Engineer: A lone tryptophan sits on a helix at the site we're examining on a DUF2795 domain-containing protein from Microbacterium.

The target sequence is: MANDPVTRIELYYAIENAFTSPPTDAAALIAAAREHHARPEIIDVLGNLPEGEQFRRLRDVWEHFPDMPTGAVDTLKPTAEGQN

The starting antibody Fv is: VH: QVQLVQSGAEVKKPGASVKVSCKASGYVSTNGIVSWVRQAPGQGIEWMGWILVSNGYTNYAQKVQGRVTMTTDRSTSTAYMDLRSLRSDDTAVYYCARNVKEKREGSSKPVWKDVWGQGTTVTVSS VL: DVVMTQSPLSLPVTLGQPASISCRSSQSLVDFIGDTLLNWFQQRPGQSPRRLIYKASDRASGVPDRFSGSGSGTDFTLKISRVEAEDVGFYYCMQTYFTSRTFGGGTKVEIK

Predicted starting complex, target first:
Amino acid sequence: MANDPVTRIELYYAIENAFTSPPTDAAALIAAAREHHARPEIIDVLGNLPEGEQFRRLRDVWEHFPDMPTGAVDTLKPTAEGQN
Amino acid sequence: QVQLVQSGAEVKKPGASVKVSCKASGYVSTNGIVSWVRQAPGQGIEWMGWILVSNGYTNYAQKVQGRVTMTTDRSTSTAYMDLRSLRSDDTAVYYCARNVKEKREGSSKPVWKDVWGQGTTVTVSS
Amino acid sequence: DVVMTQSPLSLPVTLGQPASISCRSSQSLVDFIGDTLLNWFQQRPGQSPRRLIYKASDRASGVPDRFSGSGSGTDFTLKISRVEAEDVGFYYCMQTYFTSRTFGGGTKVEIK
């Protein structure tokens, strides 16, 4: 669903290609997300990163989003209604 | 500095509704969540749900699904939790909370803390 | 449904001595990037809850270094290296792995 919260899995796939030659920065993450055709909510989330910060590891991005859920459905495999 | 101030105590009869408010003072991020929990007398903390401030997306605990509505009003920096069809076992202190990122001089790594409302006692009695 | 189980339910402690609280989850809380999405909260008598630890071992802002968290997978520990009088209260673990959150049942810490 377009309004669903951004999850760690979704964000990972949107930005992973910015880490082929670390360190990287928020502008490169946004560019990678746009090249991935990420939904606007991902661009908005990345817009909260400090412009000048350097990210050496992909996992360092989540220092800014400690409570972002993984994207797995609670306790059971996702249903068709729970996946969107 | 961010504070969350909740509405005052409520006494309700079974079958009524209650709407608890949670007003933020100070700067809060527009892409964060507001969480709601409750604590019945002598019991542990029970998660009720959260709302994403940016677009109003909600996730509710199964136990209250269908009876709860969480909303935000960004113009007043206020979140609301409306619980309907009250029962005596809804008697609890209700809390709102959200994360804030703190500035740390000389470091790029953020430090996080929660800000919690003071709690709102809701008593449901016949 | 993730089940979060704490032990002990009640923990009498001696001032100045170490204390440990255990939490177990019914499934792993380690996400695909290696973060462990387990949190610890403290609730002092008559107060709102306070997060002590996020990501299993990271102390929240303003939390004294006598508090430490450890563990990964399904078994987690909150340690207090030297218990102080203000540490009396309830302690809860909580998972943020899923969109829906789950608290453990709580552990009461009290002075002997």
């Amino acid at each position: 669903m377009a309004n669903d919260p951004v999850t760690r899995i979704e964000l990972y796939y949107a930005i992973e290609n910015a880490f082929t030659s670390p360190p990287t920065d928020a502008a490169a993450l946004i560019a990678a997300a746009r090249e991935h055709h990420a939904r606007p909510e991902i661009i908005d989330v990345l817009g909260n990163l400090p412009e000048g910060e350097q990210f050496r590891r992909l996992r360092d991005v989540w220092e800014h989003f400690p409570d972002m859920p993984t994207g797995a459905v609670d306790t059971l495999k996702p249903t068709a209604e729970g996946q969107n | 500095q961010v504070q969350l101030v909740q509405s005052g105590a409520e006494v309700k009869k079974p079958g009524a509704s209650v709407k608890v408010s949670c007003k933020a003072s100070g700067y809060v991020s527009t892409n964060g969540i507001v969480s709601w929990v409750r604590q019945a007398p002598g019991q542990g903390i029970e998660w009720m749900g959260w709302i994403l401030v940016s677009n109003g997306y909600t996730n509710y605990a199964q136990k209250v699904q269908g009876r709860v509505t969480m909303t935000t009003d960004r113009s007043t920096s206020t979140a609301y939790m409306d619980l309907r069809s009250l029962r005596s076992d809804d008697t609890a202190v209700y809390y709102c909370a959200r994360n804030v990122k703190e500035k740390r001089e000389g470091s790029s790594k953020p430090v996080w803390k929660d800000v919690w409302g003071q709690g709102t006692t809701v008593t449901v009695s016949s | 449904d993730v089940v979060m189980t704490q032990s002990p339910l009640s923990l009498p402690v001696t001032l100045g001595q170490p204390a440990s609280i255990s939490c177990r989850s019914s499934q792993s809380l380690v996400d695909f990037i290696g973060d462990t999405l387990l949190n610890w909260f403290q609730q002092r008598p008559g107060q709102s809850p306070r997060r002590l630890i996020y990501k299993a071992s990271d102390r929240a802002s303003g939390v004294p270094d006598r508090f430490s968290g450890s563990g990964s997978g399904t078994d987690f520990t909150l340690k207090i290296s030297r218990v102080e009088a203000e540490d009396v209260g309830f302690y809860y673990c909580m998972q943020t792995y899923f969109t829906s959150r789950t608290f453990g049942g709580g552990t009461k810490v009290e002075i002997k």

Analyst: Every structure and binding outcome here is computed, and none is measured. Numbering is sequential along each chain. Binder residues carry VH or VL, and unprefixed residues are the target's.

Engineer: The first candidate combines VH W112S, VL D31S and VL S100R. VH W112 contacts E63, H64 and P66, VL D31 salt-bridges R8, and VL S100 hydrogen-bonds to D74. Does this weaken or strengthen the association?

Analyst: It weakens it greatly in the prediction, leaving no reliable pose. Removing both a large ring and a charge pair is probably costly, though their effects can't be separated.

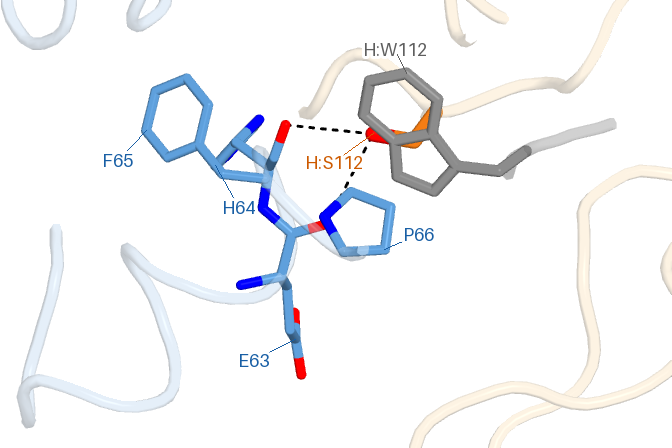
VH W112S beside target E63, H64 and P66, with the old side chain gray, the new one orange and target residues blue. The close-ups each come from a single predicted structure, whose polar contacts are dashed; only those that persist from model to model count as bonds in the text.

Engineer: VH N99 hydrogen-bonds to D67. In CDR-L1, the VL G34 backbone bonds to R59, and VL D35 salt-bridges R8 and R59. Could VH N99D, VL G34E and VL D35H give a tighter hold?

Analyst: No, the predicted hold is looser. VL H35 still touches both arginines but forms neither salt bridge, and VL E34 only grazes R59. VH D99 puts negative charge beside D67, so poorer charge matching is a likely cause.

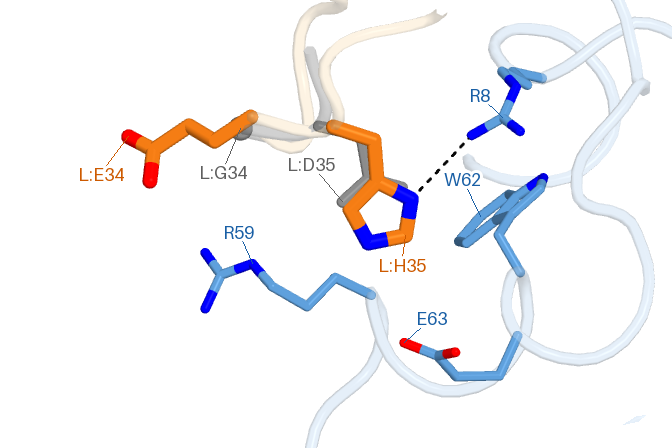
VL D35H and VL G34E with target R8, R59 and W62.

Engineer: How do VH N99E, VL D31E and VL Y97S alter recognition? The first two positions contact D67 and R8 respectively, while VL Y97, in CDR-L3, bonds to T70 through its backbone and rests against T70 and A72.

Analyst: Predicted recognition worsens sharply, and no dependable pose emerges. An acid facing D67, a longer reach at R8 or the missing ring could each contribute.

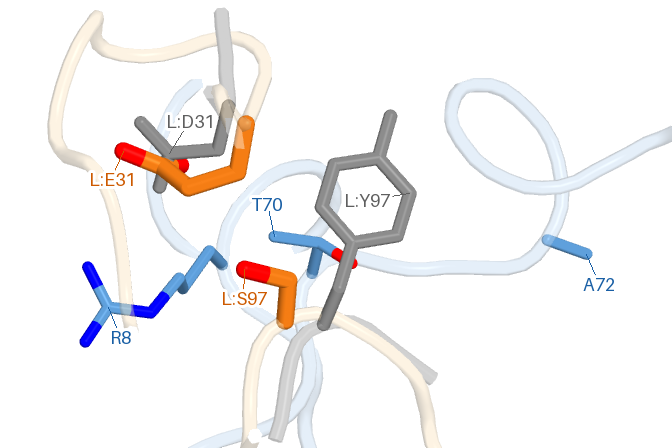
VL D31E and VL Y97S with target R8, T70 and A72.

Engineer: VH L52, in CDR-H2, skims P5, and VL T99 lies against P69. If a candidate with VH L52K and VL T99A were made, would it lose grip?

Analyst: No, its grip is expected to tighten, and it becomes the incumbent, the design that edits now build on. VL A99 still meets P69, and VH K52 only brushes V45. These contacts don't explain the gain.

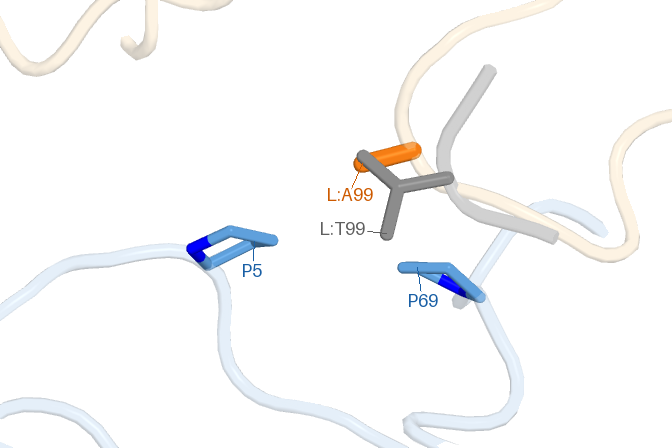
VL T99A with target P5 and P69.

Engineer: VH Y57 leans on N3, and VH N99 bonds to D67. Would a candidate with VH Y57S and VH N99H beat the incumbent?

Analyst: Probably not; they're predicted to be about even, so the incumbent stays. VH S57 still touches N3 and VH H99 keeps the D67 bond, which may be why little changes.

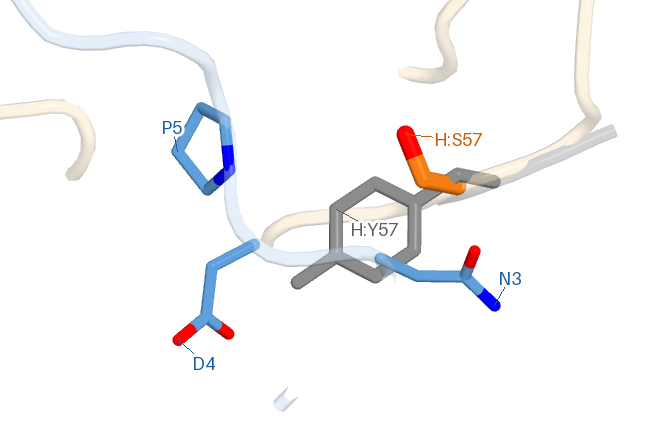
VH Y57S with target N3, D4 and P5.

Engineer: Take VH N31L, VL Y54F and VL Y97K, where the old residues touch N48, P66 and the T70 loop respectively. Is the association weaker or stronger?

Analyst: Much weaker, as modelled. VH L31 adds contact with D44, and VL F54 stays on P66. VL K97 keeps one backbone bond but stops packing against T70 and A72, suggesting that the ring matters.

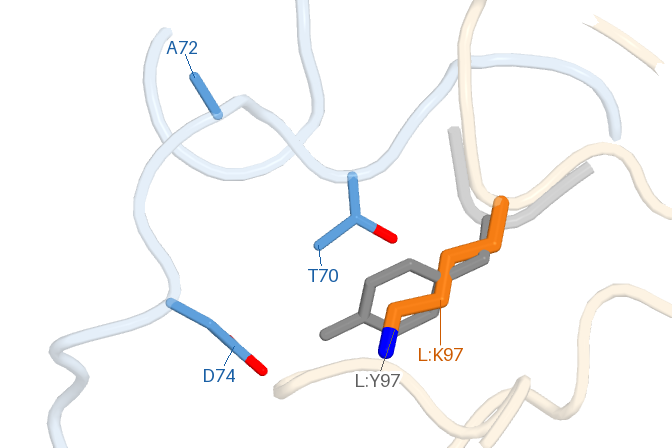
VL Y97K with target T70, A72 and D74.

Engineer: Could VH G32L, VH K109G and VL I33T tighten the hold? VH G32 has no stable contact, VH K109 grazes E63, and VL I33 lies against R59 and W62, that lone tryptophan.

Analyst: Yes, the computed hold is tighter, and all three carry forward. VL T33 keeps W62, while VH L32 and VH G109 hardly reach the target. VL R51 loses its salt bridge to D67, but VH I33 now packs against D67, VH N99 against P66 and VL F32 against W62. The benefit may come through these neighbours.

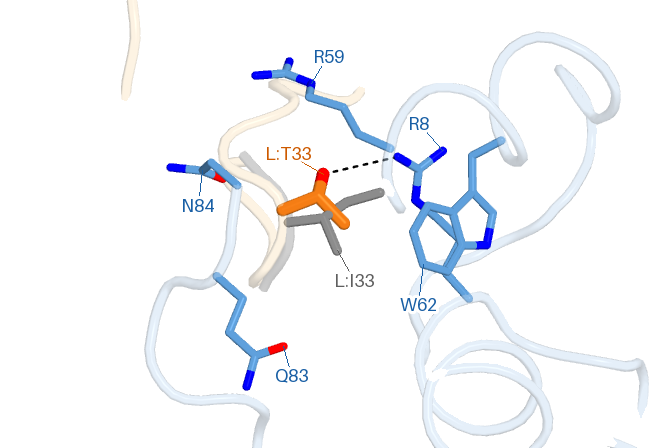
VL I33T with target R8, R59 and W62.

Engineer: VH L32 brushes D67, and VL A99 rests on P69. What do VH L32W and VL A99Y do to recognition?

Analyst: It worsens in the prediction. VL Y99 gains P5 and T7, but VH W32 finds no lasting partner, the pose shifts, and VH I33 and VH N99 lose contacts with D67. The extra bulk may unseat the binder from that loop.

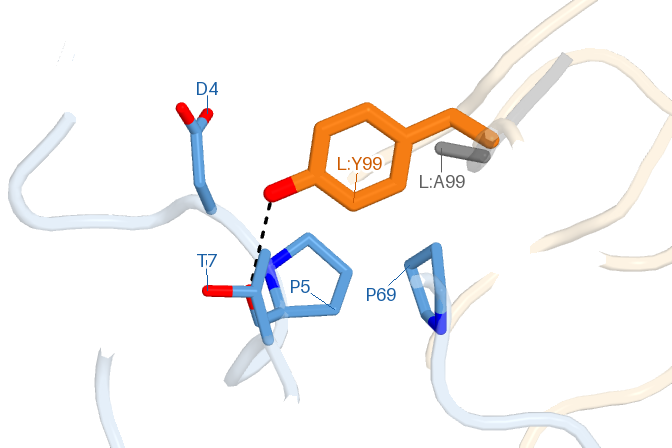
VL A99Y with target P5, T7 and P69.

Engineer: In CDR-H3, VH R104 salt-bridges E53, while VH S107 has no regular partner. Would VH R104K with VH S107Y lose grip?

Analyst: Yes, the modelled grip loosens. Neither new residue engages the target steadily. Lysine keeps the charge but may lack the reach and forked tip that let arginine pair with E53.

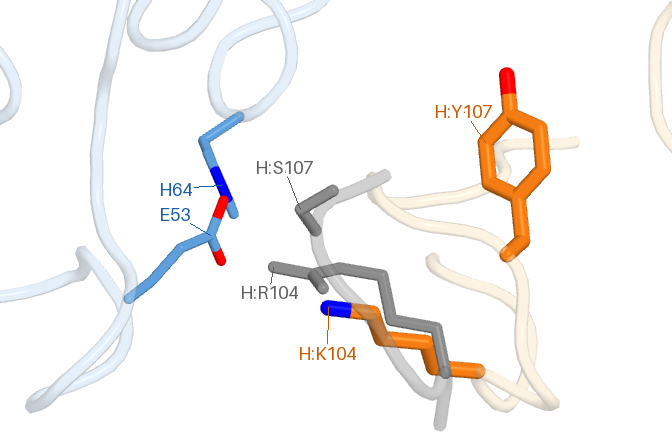
VH R104K and VH S107Y with target E53 and H64.

Engineer: VH N55 scarcely reaches E41, and VH D114 and VL V30 make no consistent contact. Would VH N55W, VH D114L and VL V30L together beat the incumbent?

Analyst: Most likely, yes, by the prediction, and this becomes the incumbent. VH W55 spreads over P40, E41 and D44 on a helix and hydrogen-bonds to D44. VL T33 gains L58 and R59, though some VL packing elsewhere goes. Neither leucine engages the target, so the indole's broad face and NH donor are the plausible explanation, without being isolated.

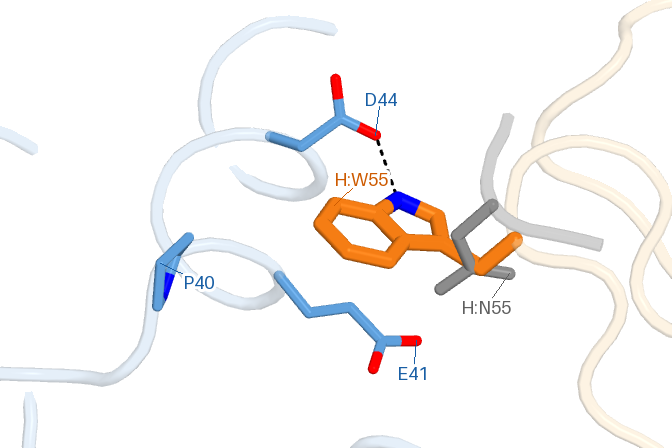
VH N55W with target P40, E41 and D44.

Engineer: Consider VH W55N, VL T33D and VL Y97K. VH W55 covers that helix, VL T33 touches L58, R59 and W62, and VL Y97 pairs with the T70 and G71 backbone. Does the association weaken or strengthen?

Analyst: It's predicted to weaken. VL D33 gains a salt bridge to R59, but VH N55 gives up the helix packing, VL K97 loses the G71 bond, and a salt bridge between VH K52 and E41 disappears. The losses apparently outweigh the gain.

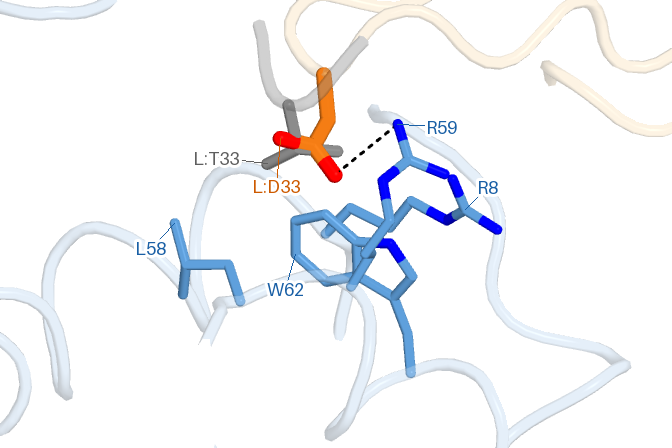
VL T33D with target L58, R59 and W62.

Engineer: Could VH W55F, VH Y57F and VL Y97T hold tighter? At present VH W55 hydrogen-bonds to D44, VH Y57 to A2 and E41, and VL Y97 to T70 and G71.

Analyst: No, the predicted hold is far looser. Both phenylalanines still pack but lack the polar groups for those bonds, and VL T97 keeps only the T70 backbone bond. The VH K52 salt bridge goes too. Any of these losses could matter.

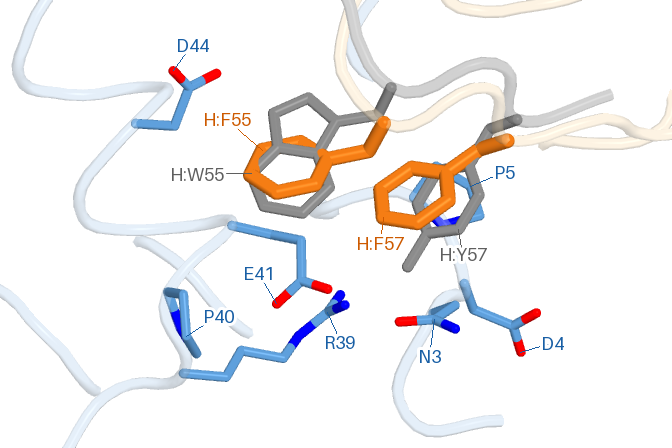
VH Y57F and VH W55F with target N3, P5, E41 and D44.

Engineer: VH W50 sits on P5, and VH N99 touches P66 and bonds to D67. How does recognition respond to VH W50E with VH N99F?

Analyst: Computed recognition is essentially unchanged, so neither is kept. VH E50 leaves P5, and some helix contacts go, while VH F99 lies against P66 and D67. That packing, with new contacts to N3 and P5 elsewhere, may compensate.

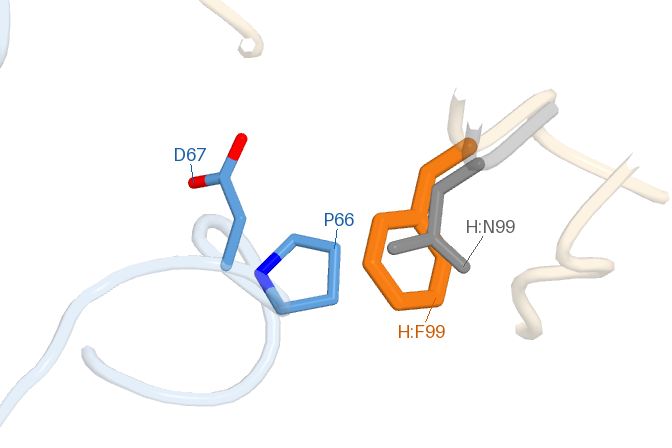
VH N99F with target P66 and D67.

Engineer: In CDR-H1, VH N31 touches N48, and VH L32 now rests on P66 and D67. Would VH N31Q with VH L32N cost any grip?

Analyst: No, the expected grip stays about the same, and the incumbent stands. VH Q31 bonds to D44 and touches V45 and N48, while VH N32 trades packing for a D67 hydrogen bond. It looks like an even exchange.

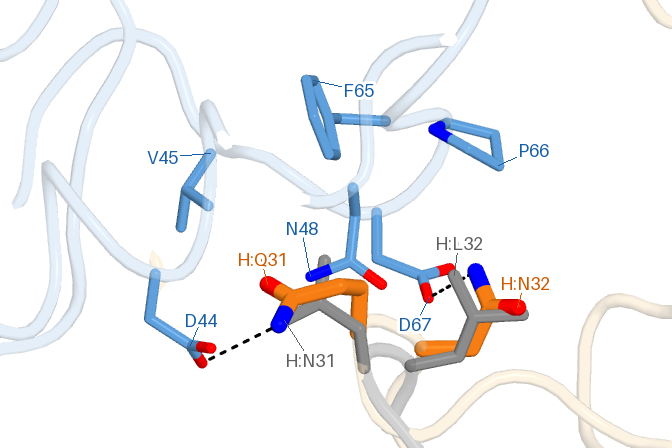
VH N31Q and VH L32N with target D44, N48, P66 and D67.

Engineer: VH Y57 bonds to A2 and E41, VL D31 to R8 and T70, and VL R101 to the D67 backbone. Assuming a candidate with VH Y57L, VL D31P and VL R101I were built, would it beat the incumbent?

Analyst: Probably not; it's predicted to fall far short, with no trustworthy pose. None of the new side chains can hydrogen-bond. All three candidates that edit VL D31 lack a reliable pose, which implicates that aspartate, although it never changes alone.

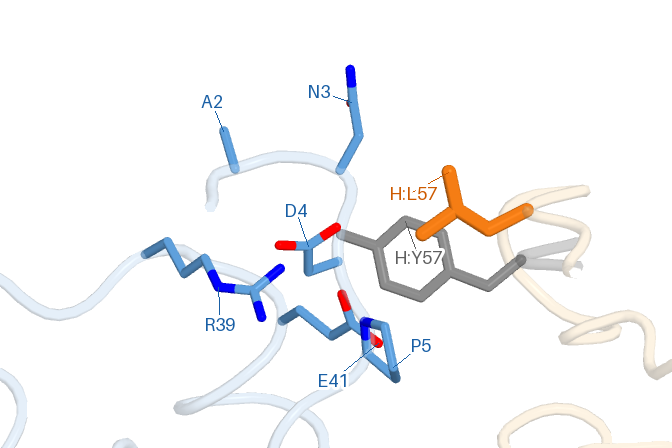
VH Y57L, laid onto the incumbent's pose, with target A2, N3 and E41.

Engineer: VH N31 meets N48, and VL Y97 lies along T70 and G71. Do VH N31L and VL Y97N weaken or strengthen the association?

Analyst: They weaken it severely in the model. VH L31 again adds D44. VL N97 bonds to T70 but loses the packing and the G71 bond, and VL D31 loses its own T70 bond. The tyrosine may organise this patch, though a cost from VH N31L can't be excluded.

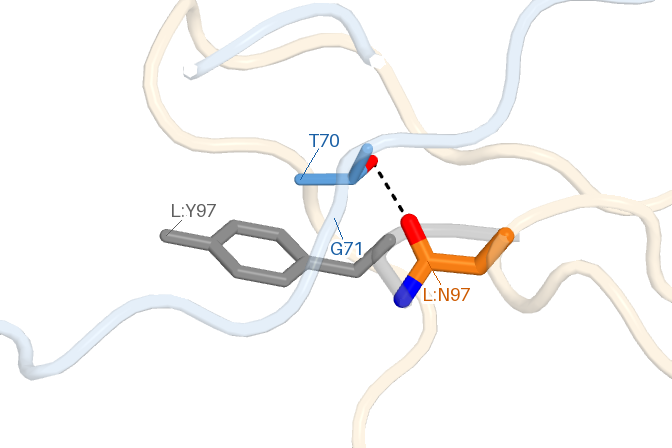
VL Y97N with target T70 and G71.

Engineer: VL F98 rests against G71 and V73, and VL S100 now has no steady partner. Could VL F98Y and VL S100R tighten the hold?

Analyst: No, the predicted hold stays similar, so neither carries forward. VL Y98 adds D74, while VL R100 finds no stable contact. Keeping the ring probably preserves the existing fit.

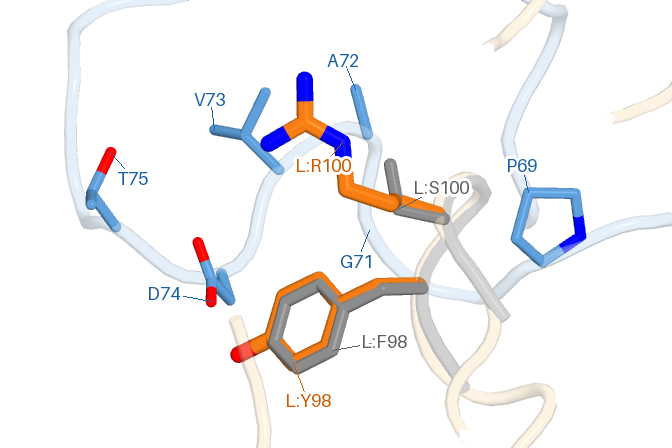
VL F98Y and VL S100R with target G71, V73 and D74.

Engineer: Which design is best overall?

Analyst: The incumbent, carrying VH G32L, VH L52K, VH N55W, VH K109G, VH D114L, VL V30L, VL I33T and VL T99A. It's predicted to bind far better than the start, with a confidently modelled interface.

Its sequence is: VH: QVQLVQSGAEVKKPGASVKVSCKASGYVSTNLIVSWVRQAPGQGIEWMGWIKVSWGYTNYAQKVQGRVTMTTDRSTSTAYMDLRSLRSDDTAVYYCARNVKEKREGSSGPVWKLVWGQGTTVTVSS VL: DVVMTQSPLSLPVTLGQPASISCRSSQSLLDFTGDTLLNWFQQRPGQSPRRLIYKASDRASGVPDRFSGSGSGTDFTLKISRVEAEDVGFYYCMQTYFASRTFGGGTKVEIK

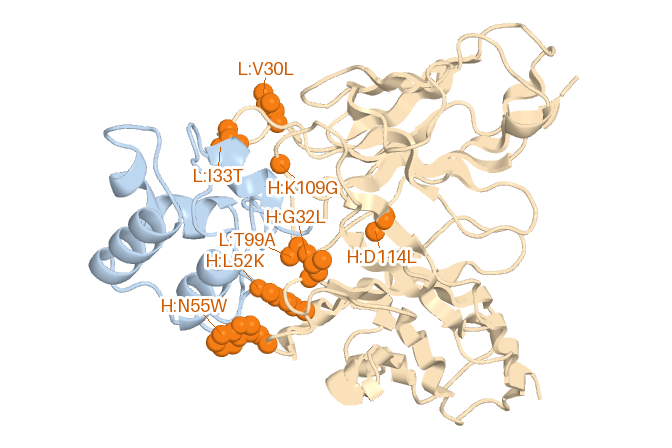
The whole final complex, with the target pale blue, the binder pale orange and side chains that differ from the start as orange spheres.

Engineer: So what does this target want from a binder?

Analyst: The edits come in groups, so each position's role is an inference. The predictions favor aspartates at VL 31 and VL 35 facing R8, with the latter also reaching R59, and a threonine at VL 33 against W62. They favor tyrosine at VL 97 along T70 and G71, since every candidate replacing it fares worse.

On the acidic helix, they favor rings that both pack and hydrogen-bond, VH W55 and VH Y57, with VH K52 pairing with E41. VH W112 covers H64 and P66, and VL R101 bonds to the D67 backbone. Nearby, VH 99 appears to accept varied neutral side chains, including asparagine, histidine and phenylalanine.

They argue against an acid at VH 99 beside D67, large rings at VH 32 and VL 99 together, lysine at VH 104 combined with tyrosine at VH 107, and giving up the charge pairs around R8.